The target was the type III secretion protein HrpB7 from Bradyrhizobium.

Target sequence: MRGMISDAVPRLLELRKLRHHRQQDILRARQLALESAAAAVETAAENHRAWRQKRLRLEAALYDSVIGETVAPGALVGLKAKMTSLHDHDQLLEKDIGTAVAEADQARQARDEACNIVRQTGKHFDKCEHLARALRDAAMRRPEQVCEDRVDTPRAAAALDLEEFQGCEG

Starting minibinder sequence: MDEKEIEAIYEELYELQSILLDYLIDISVKNGGKLKSKDAEEEFDKVRKILKLYKVIVEAIEKR

This is the structural model for those sequences.
């Protein structure tokens, strides 16, 4: 039994370590995705600001073409239609900002979840490593030759039972 | 003044502008399909004031 446990524990540690490293790689990918989404928010906001400046110039020119003139209702309807078109594009770009912000929030939540999973897999590896160390220490304290303890007992070493091995599952 | 407050002011000016243009269209239709700026001087003055306020806001933003 002890030889079989000794052989299995290094493999369990390696599996827990690989799982932890895999989750660290996922976290790294989520962080890069968040950075990309944050950059997209900034781009959408700049597009909107640039359009706002252009729109203000276009609207001023449209009003300058009408002020002080005799105007028919058809010309006023045409002016309003152009103003509405400029405003509608502004609203579209504002919606694009909202979409980019929502995607950045989703990327942030995914990064935060990956952080939690990395913490969990790190704890699971640490528990398994602690158990492996305890088993090695107990094996070294039970030589076949001599039993001479005054302060500790071989039965304390035997208290490293199957429940602690089961607690090393991830 | 933050960007959300500026956006709200811009939208209010756009809505006021739209209302005044609809009013001018109605007057033009009632006047046989034509409207001279002199005949609607008060209404055109309101449009001019909106445009001036619009330009003041743009210039304040660009100076920052």
């Amino acid at each position: 039994m002890r030889g079989m446990i000794s052989d299995a524990v290094p493999r369990l540690l390696e599996l827990r370590k690989l799982r932890h490293h895999r989750q660290q790689d996922i976290l790294r990918a989520r962080q890069l995705a968040l950075e990309s989404a944050a950059a997209a928010v900034e781009t959408a906001a700049e597009n909107h600001r640039a359009w706002r400046q252009k729109r203000l110039r276009l609207e001023a020119a449209l009003y300058d073409s009408v002020i002080g003139e005799t105007v028919a209702p058809g010309a006023l309807v045409g002016l309003k239609a152009k103003m509405t078109s400029l405003h509608d594009h502004d609203q579209l770009l504002e919606k694009d900002i909202g979409t980019a912000v929502a995607e950045a929030d989703q990327a942030r939540q995914a990064r935060d979840e990956a952080c939690n999973i990395v913490r969990q897999t790190g704890k699971h590896f640490d528990k398994c490593e602690h158990l492996a160390r305890a088993l090695r220490d107990a094996a070294m304290r039970r030589p076949e030759q001599v039993c001479e303890d005054r302060v500790d007992t071989p039965r304390a070493a035997a208290a490293l039972d199957l429940e602690e091995f089961q607690g090393c599952e991830g | 003044m933050d960007e959300k407050e500026i956006e709200a002011i811009y939208e209010e000016l756009y809505e006021l502008q739209s209302i005044l243009l609809d009013y001018l269209i109605d007057i033009s239709v009632k006047n046989g399909g034509k409207l001279k700026s002199k005949d609607a001087e008060e209404e055109f003055d309101k449009v001019r004031k909106i445009l001036k306020l619009y330009k003041v806001i743009v210039e304040a933003i660009e100076k920052r």

All structures and binding effects described here came from computation, not measurement.

The first candidate combined S18P and E62D, whose predicted effect was to reduce binding. In the parent, Ser18 on helix 1 grazed target Lys80, and Glu62 on helix 2 rested against target Gln53. The candidate could not be placed reliably on the target, so its contacts were unknown. Proline lacks the backbone amide hydrogen that a helix relies on and may have distorted helix 1, although neither change was tested alone.

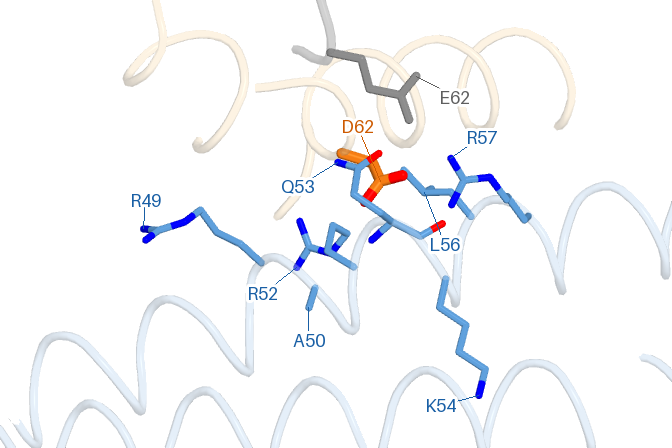
E62D, superposed on the parent's pose near target Arg49 and Gln53, with the old side chain in gray, the new one in orange and target residues in blue. Throughout, dashed lines are the polar contacts of just the one model drawn; some don't hold up in repeat predictions, and the text doesn't count them.

Under L51F and E62D, predicted binding was essentially unaffected, and the starting design remained the parent. Binder Leu51 had lain against target Ala60 and Tyr63, whereas Phe51 met Glu59 and Tyr63. The shorter Asp62 hydrogen-bonded to target Gln53 and touched Arg49. Its tolerance here suggested that proline had been the main liability in the first candidate.

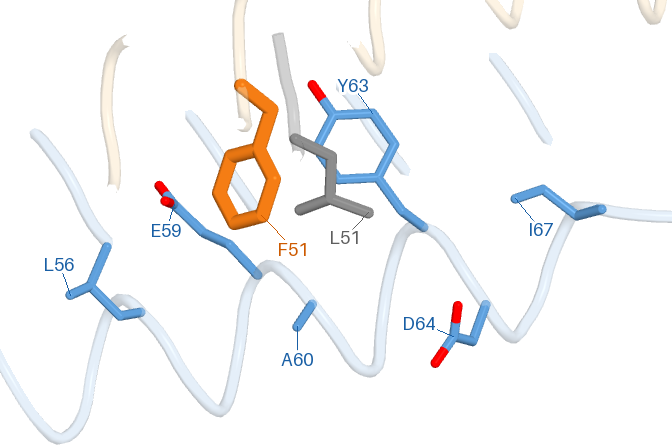
L51F among target Glu59, Ala60 and Tyr63.

The binder with F44V was expected to bind about as avidly as the parent, which was retained. Phe44 on helix 2 had reached target Val71, but valine made no lasting contact, and several other contacts along that helix lapsed. The aromatic ring therefore appeared dispensable.

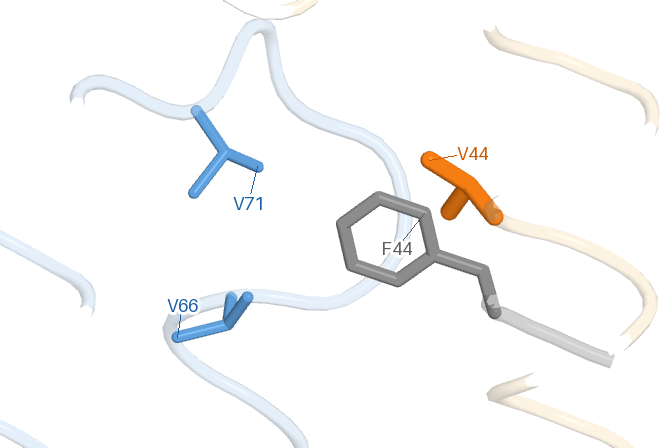
F44V beside target Val66 and Val71.

The modelled effect of E7D with V47L was to boost binding greatly, and this candidate became the parent. Binder Asp7 kept the salt bridge to target Arg52 and stayed near Glu94, but no longer lay close to Asp90, which plausibly eased repulsion between acids. Binder Leu47, like valine before it, leaned on target Tyr63 and may have covered the ring better with its extra carbon. The binder's loop also gained contacts with target Gly68 and Thr70, while some helix 2 contacts were lost. Neither change could be credited separately.

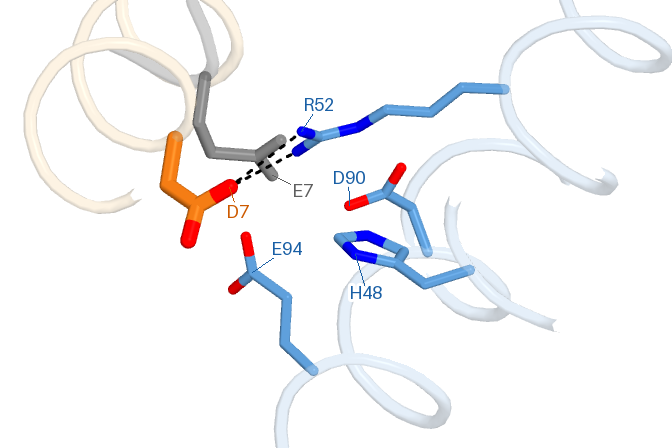
E7D with target Arg52, Asp90 and Glu94.

Under Y10F, computed binding was better, and the change was carried forward. Both tyrosine and phenylalanine at this helix 1 position lay against target Arg52, as aromatic rings often do with arginine. The contacts did not explain the gain, but the result implied that the ring served better without its hydroxyl, perhaps because that group is costly to remove from water.

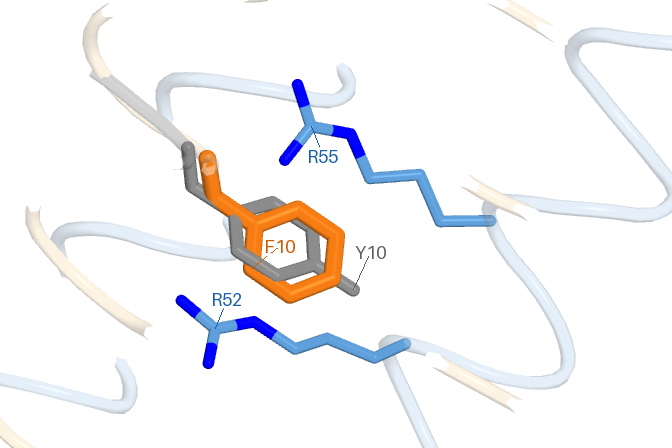
Y10F next to target Arg52 and Arg55.

The candidate with I6Y and L21N was predicted to bind far less avidly than the parent. On helix 1, Ile6 had only brushed target Arg52, whereas Leu21 had nestled against target Leu79 and Lys80. No dependable bound structure emerged for the candidate. Placing a small polar amide on that hydrocarbon surface was a plausible cause, though the bulkier Tyr6 could also have contributed.

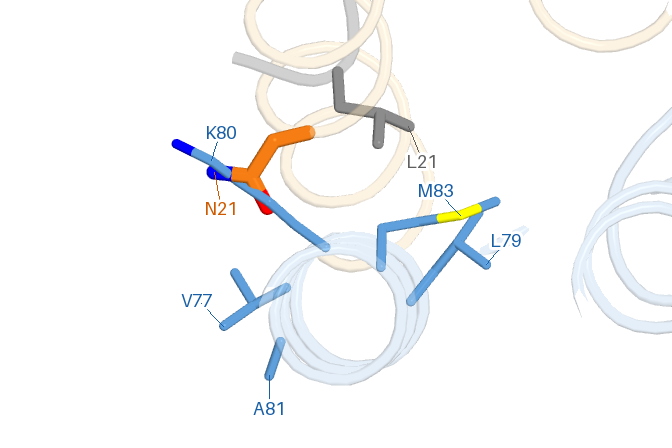
L21N, superposed on the parent's pose, near target Leu79, Lys80 and Met83.

Together, I6E and L24F sharply reduced predicted binding. Binder Glu6 turned a marginal contact with target Arg52 into a salt bridge, while Phe24, like the leucine it replaced, scarcely reached target Leu76. Elsewhere, the binder's loop lost packing against target Gly68 and Thr70, as did binder Glu11 against target His87. The contacts at the changed positions did not account for the decline, and an added salt bridge was evidently no guarantee of improvement.

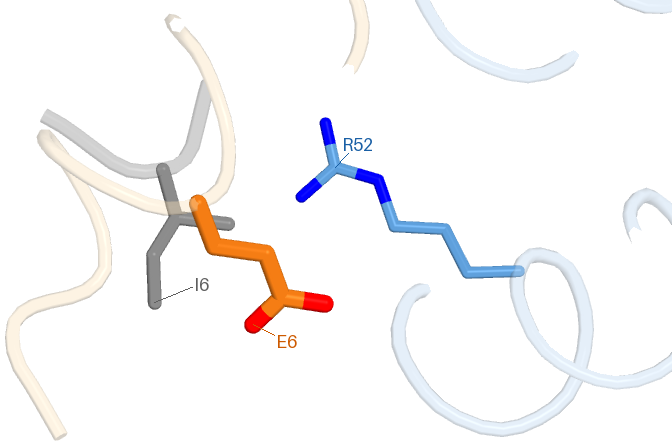
I6E beside target Arg52.

Under K36R and L47A, modelled binding was much worse. Arg36 in the binder's loop touched target Thr70 as lysine had, and binder Ala47 still met target Tyr63, but binder Gln17 lost its hydrogen bond to target Glu59. Alanine offers an aromatic ring far less surface than leucine does. Taken with the earlier gain that included V47L, this suggested that size mattered at position 47, although that position was never changed alone.

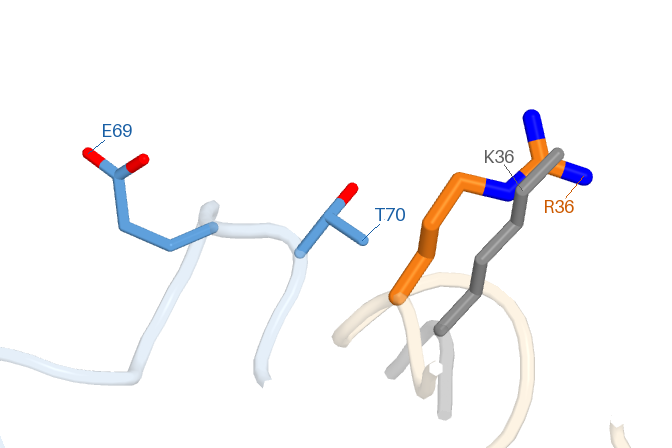
K36R near target Glu69 and Thr70.

The binder with L51H was expected to bind about as well as the parent, and the change was not kept. Histidine preserved the leucine's contacts with target Glu59, Ala60 and Tyr63 and added one with Leu56. Since phenylalanine had also been tolerated, this helix 2 position seemed to accept sizeable side chains of quite different polarity.

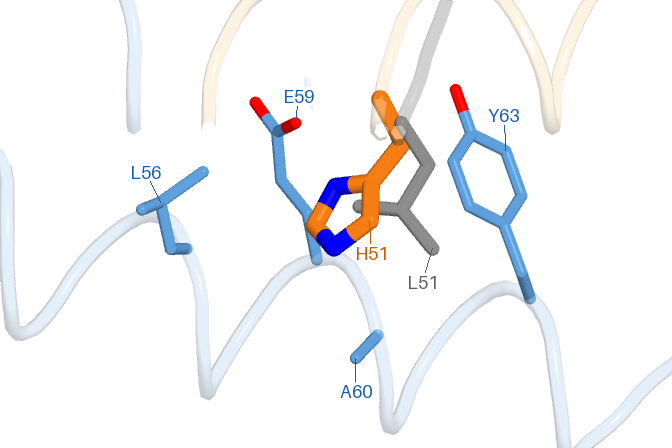
L51H among target Leu56, Glu59, Ala60 and Tyr63.

The computed effect of V29I with S37P was to strengthen binding, and both changes passed into the new parent. Binder Ile29 sat against target Pro73, as valine had. In the binder's loop, Pro37 extended the serine's contact with target Gly68 to Glu69, while neighbouring Lys36 released target Thr70. Proline may have steadied the loop in a suitable shape, and isoleucine may have added nonpolar coverage, but their contributions were not separated.

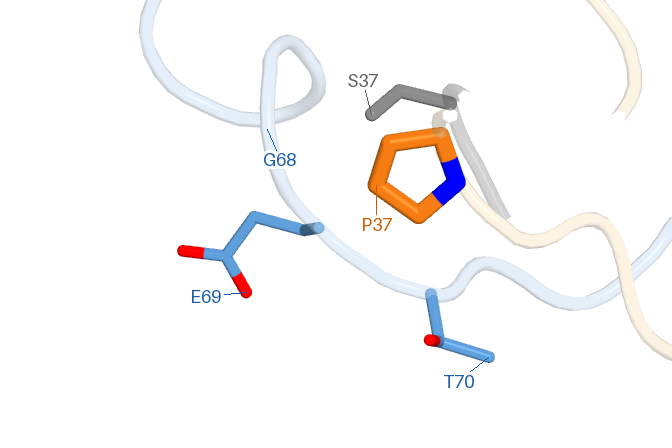
S37P alongside target Gly68, Glu69 and Thr70.

Under L21I and L51H, predicted binding was about the same, so the parent stood. Binder Ile21 retained the leucine's contacts with target Leu79 and Lys80, consistent with a site that accepted either aliphatic shape. Binder His51 kept the existing packing and added a hydrogen bond to target Glu59, while binder Glu11 lost one to target Gln91. Such bonds often yield little because they replace bonds to water.

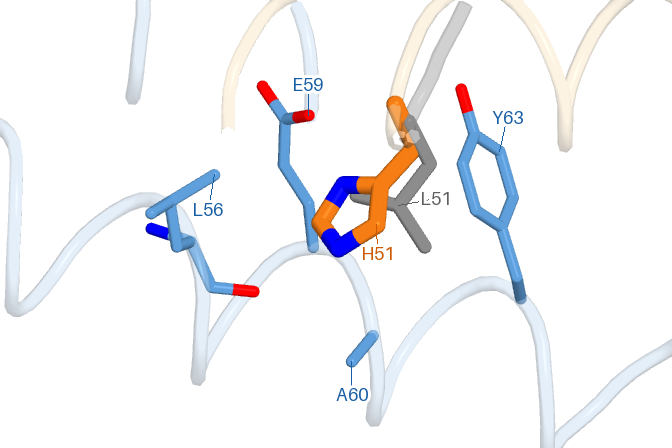
L51H with target Leu56, Glu59, Ala60 and Tyr63.

The candidate with E11H and Y14R was predicted to bind less avidly than the parent. On helix 1, Glu11 had hydrogen-bonded to target His87 and Gln91; histidine touched both but bonded only to Gln91. Binder Arg14 reproduced the tyrosine's hydrogen bond to target Thr84 and its packing against Thr84 and His87. With contacts so similar, the cost may have come from losing the tyrosine ring or from adding positive charge toward a face bearing several basic residues.

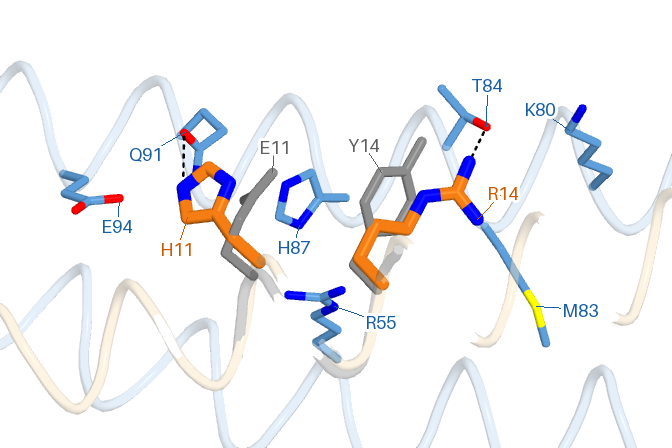
Y14R and E11H near target Thr84, His87 and Gln91.

Q17E essentially left modelled binding as it was and was not adopted. Gln17 on helix 1 had hydrogen-bonded to target Glu59 and Tyr63 and touched Met83. Glutamate kept only the bond to Tyr63 and placed a negative charge near Glu59. New contacts from binder Leu35 to target Leu76 and from binder Phe44 to target Ile67 may have offset that mismatch.

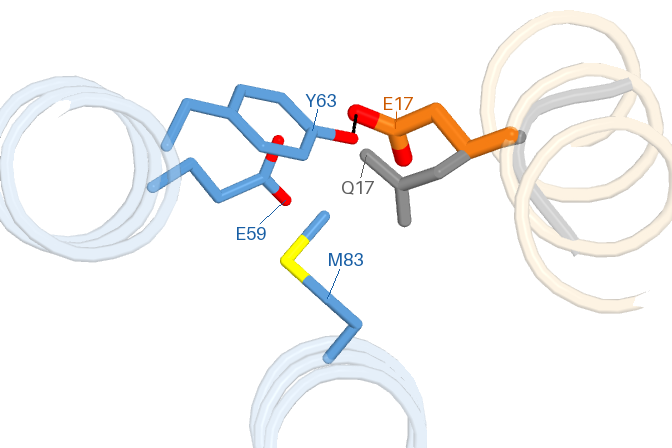
Q17E among target Glu59, Tyr63 and Met83.

Under E11L and F44I, computed binding was largely unaffected, and the parent was kept. Binder Leu11 gave up the glutamate's hydrogen bonds to target His87 and Gln91 and only skimmed His87. Binder position 44 shifted its contact from target Val66 to Ile67. Unless new packing compensated, the Glu11 bonds contributed little, which cast more suspicion on Y14R in the earlier pair.

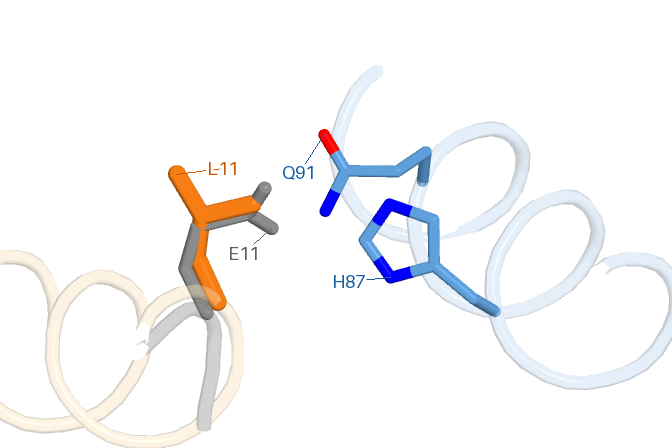
E11L beside target His87 and Gln91.

The binder with L24F and G33W was expected to bind far more weakly than the parent. Binder position 24 remained at the edge of contact with target Leu76. Gly33 in the binder's loop had lightly touched target Val71, Ala72 and Pro73, whereas tryptophan grazed only Pro73. Glycine allows backbone turns that larger residues resist, so the loop may have been strained. However, both candidates containing L24F fared very poorly, leaving either change a possible cause.

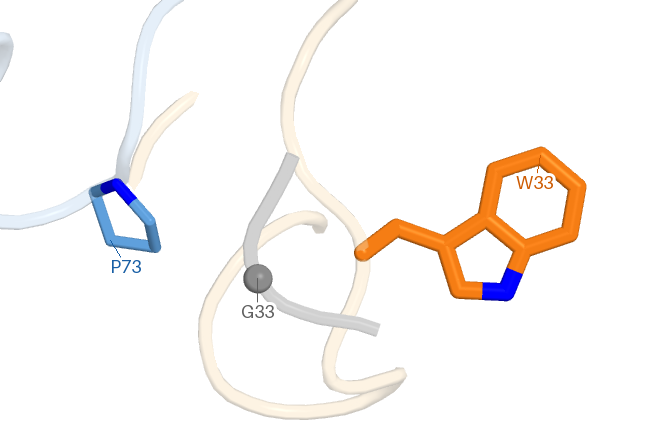
G33W near target Pro73.

In the predictions, Y54R left binding much as it was, and it was not carried forward. Tyr54 on helix 2 had made only glancing contact with target Arg55, Leu56 and Glu59. Arginine settled against Leu56 and formed a salt bridge with Glu59, but also approached the positive Arg55. That repulsion, together with packing lost along binder helix 1, may have cancelled the benefit.

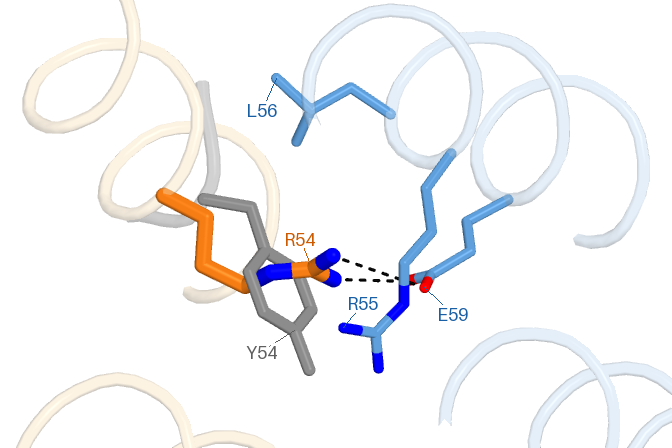
Y54R with target Arg55, Leu56 and Glu59.

Under Q17R and K55L, modelled binding was worse. Binder Arg17 replaced the glutamine's hydrogen bond to target Glu59 with a salt bridge and kept the bond to Tyr63, but came close to target Arg55. Binder Leu55 touched target Leu56 as lysine had. Further along helix 2, Val58 and Ile61 lost their contacts with target Arg49, Arg52 and Gln53. Repulsion or this loosening could have outweighed the new interactions, and neither change was isolated.

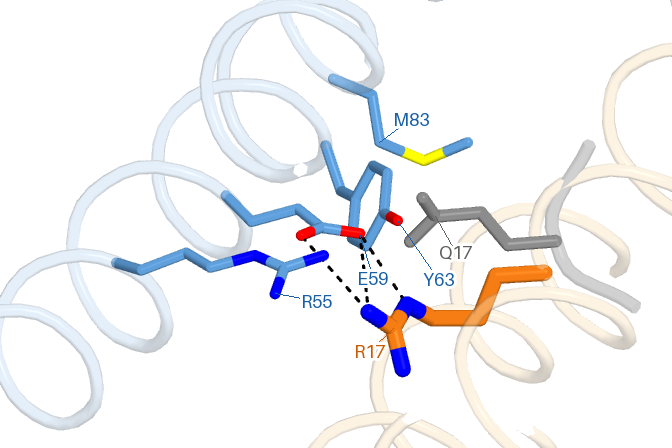
Q17R among target Arg55, Glu59, Tyr63 and Met83.

The candidate with F10N and S28T was predicted to bind less avidly than the parent. Binder Asn10 abandoned the ring's contact with target Arg52 and instead hydrogen-bonded to target Arg55 and Asp90. Binder Thr28 kept the serine's contact with target Pro73 and added Ala72. Because removing a polar group at position 10 had helped earlier, loss of the nonpolar ring seemed the likelier cause, though S28T could not be excluded.

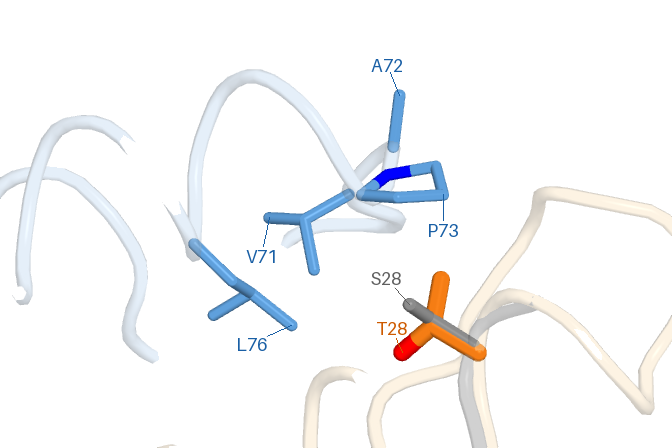
S28T next to target Ala72 and Pro73.

The best design overall carried E7D, Y10F, V29I, S37P and V47L. It was predicted to bind far better than the starting design, and its interface was modelled with confidence.

Final sequence: MDEKEIDAIFEELYELQSILLDYLIDISIKNGGKLKPKDAEEEFDKLRKILKLYKVIVEAIEKR

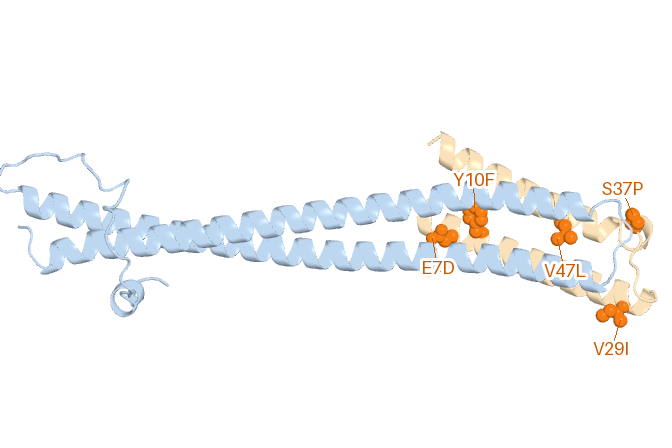
The whole final complex, with the target in pale blue, the binder in pale orange and side chains that differ from the start as orange spheres.

Overall, the predictions favored a binder that laid nonpolar side chains along the target's helices and fitted its own loop against the target's loop. On helix 1, they favored a short acid at position 7 and phenylalanine at 10, both engaging target Arg52, and tyrosine at 14 against target Thr84 and His87. Aliphatic residues at binder positions 21, 25 and 29 covered the target from Pro73 to Lys80, and binder Asp22, which was never varied, formed a salt bridge with Lys80. The preferred binder loop kept Gly33, a backbone hydrogen bond from Leu35 to target Val71, and proline at 37. On helix 2, leucine was favored at 47 against target Tyr63. Of the retained changes, only Y10F was tested alone.

Binder positions 44, 51 and 54 tolerated varied side chains without predicted gain, and added salt bridges or hydrogen bonds were not reliably helpful. On the evidence of paired changes, the predictions argued against proline within helix 1, small polar residues at 10 or 21, alanine at 47, bulky aromatics at 24 or 33, and arginine at 14 or 17, and they gave no support for replacing binder Ile6.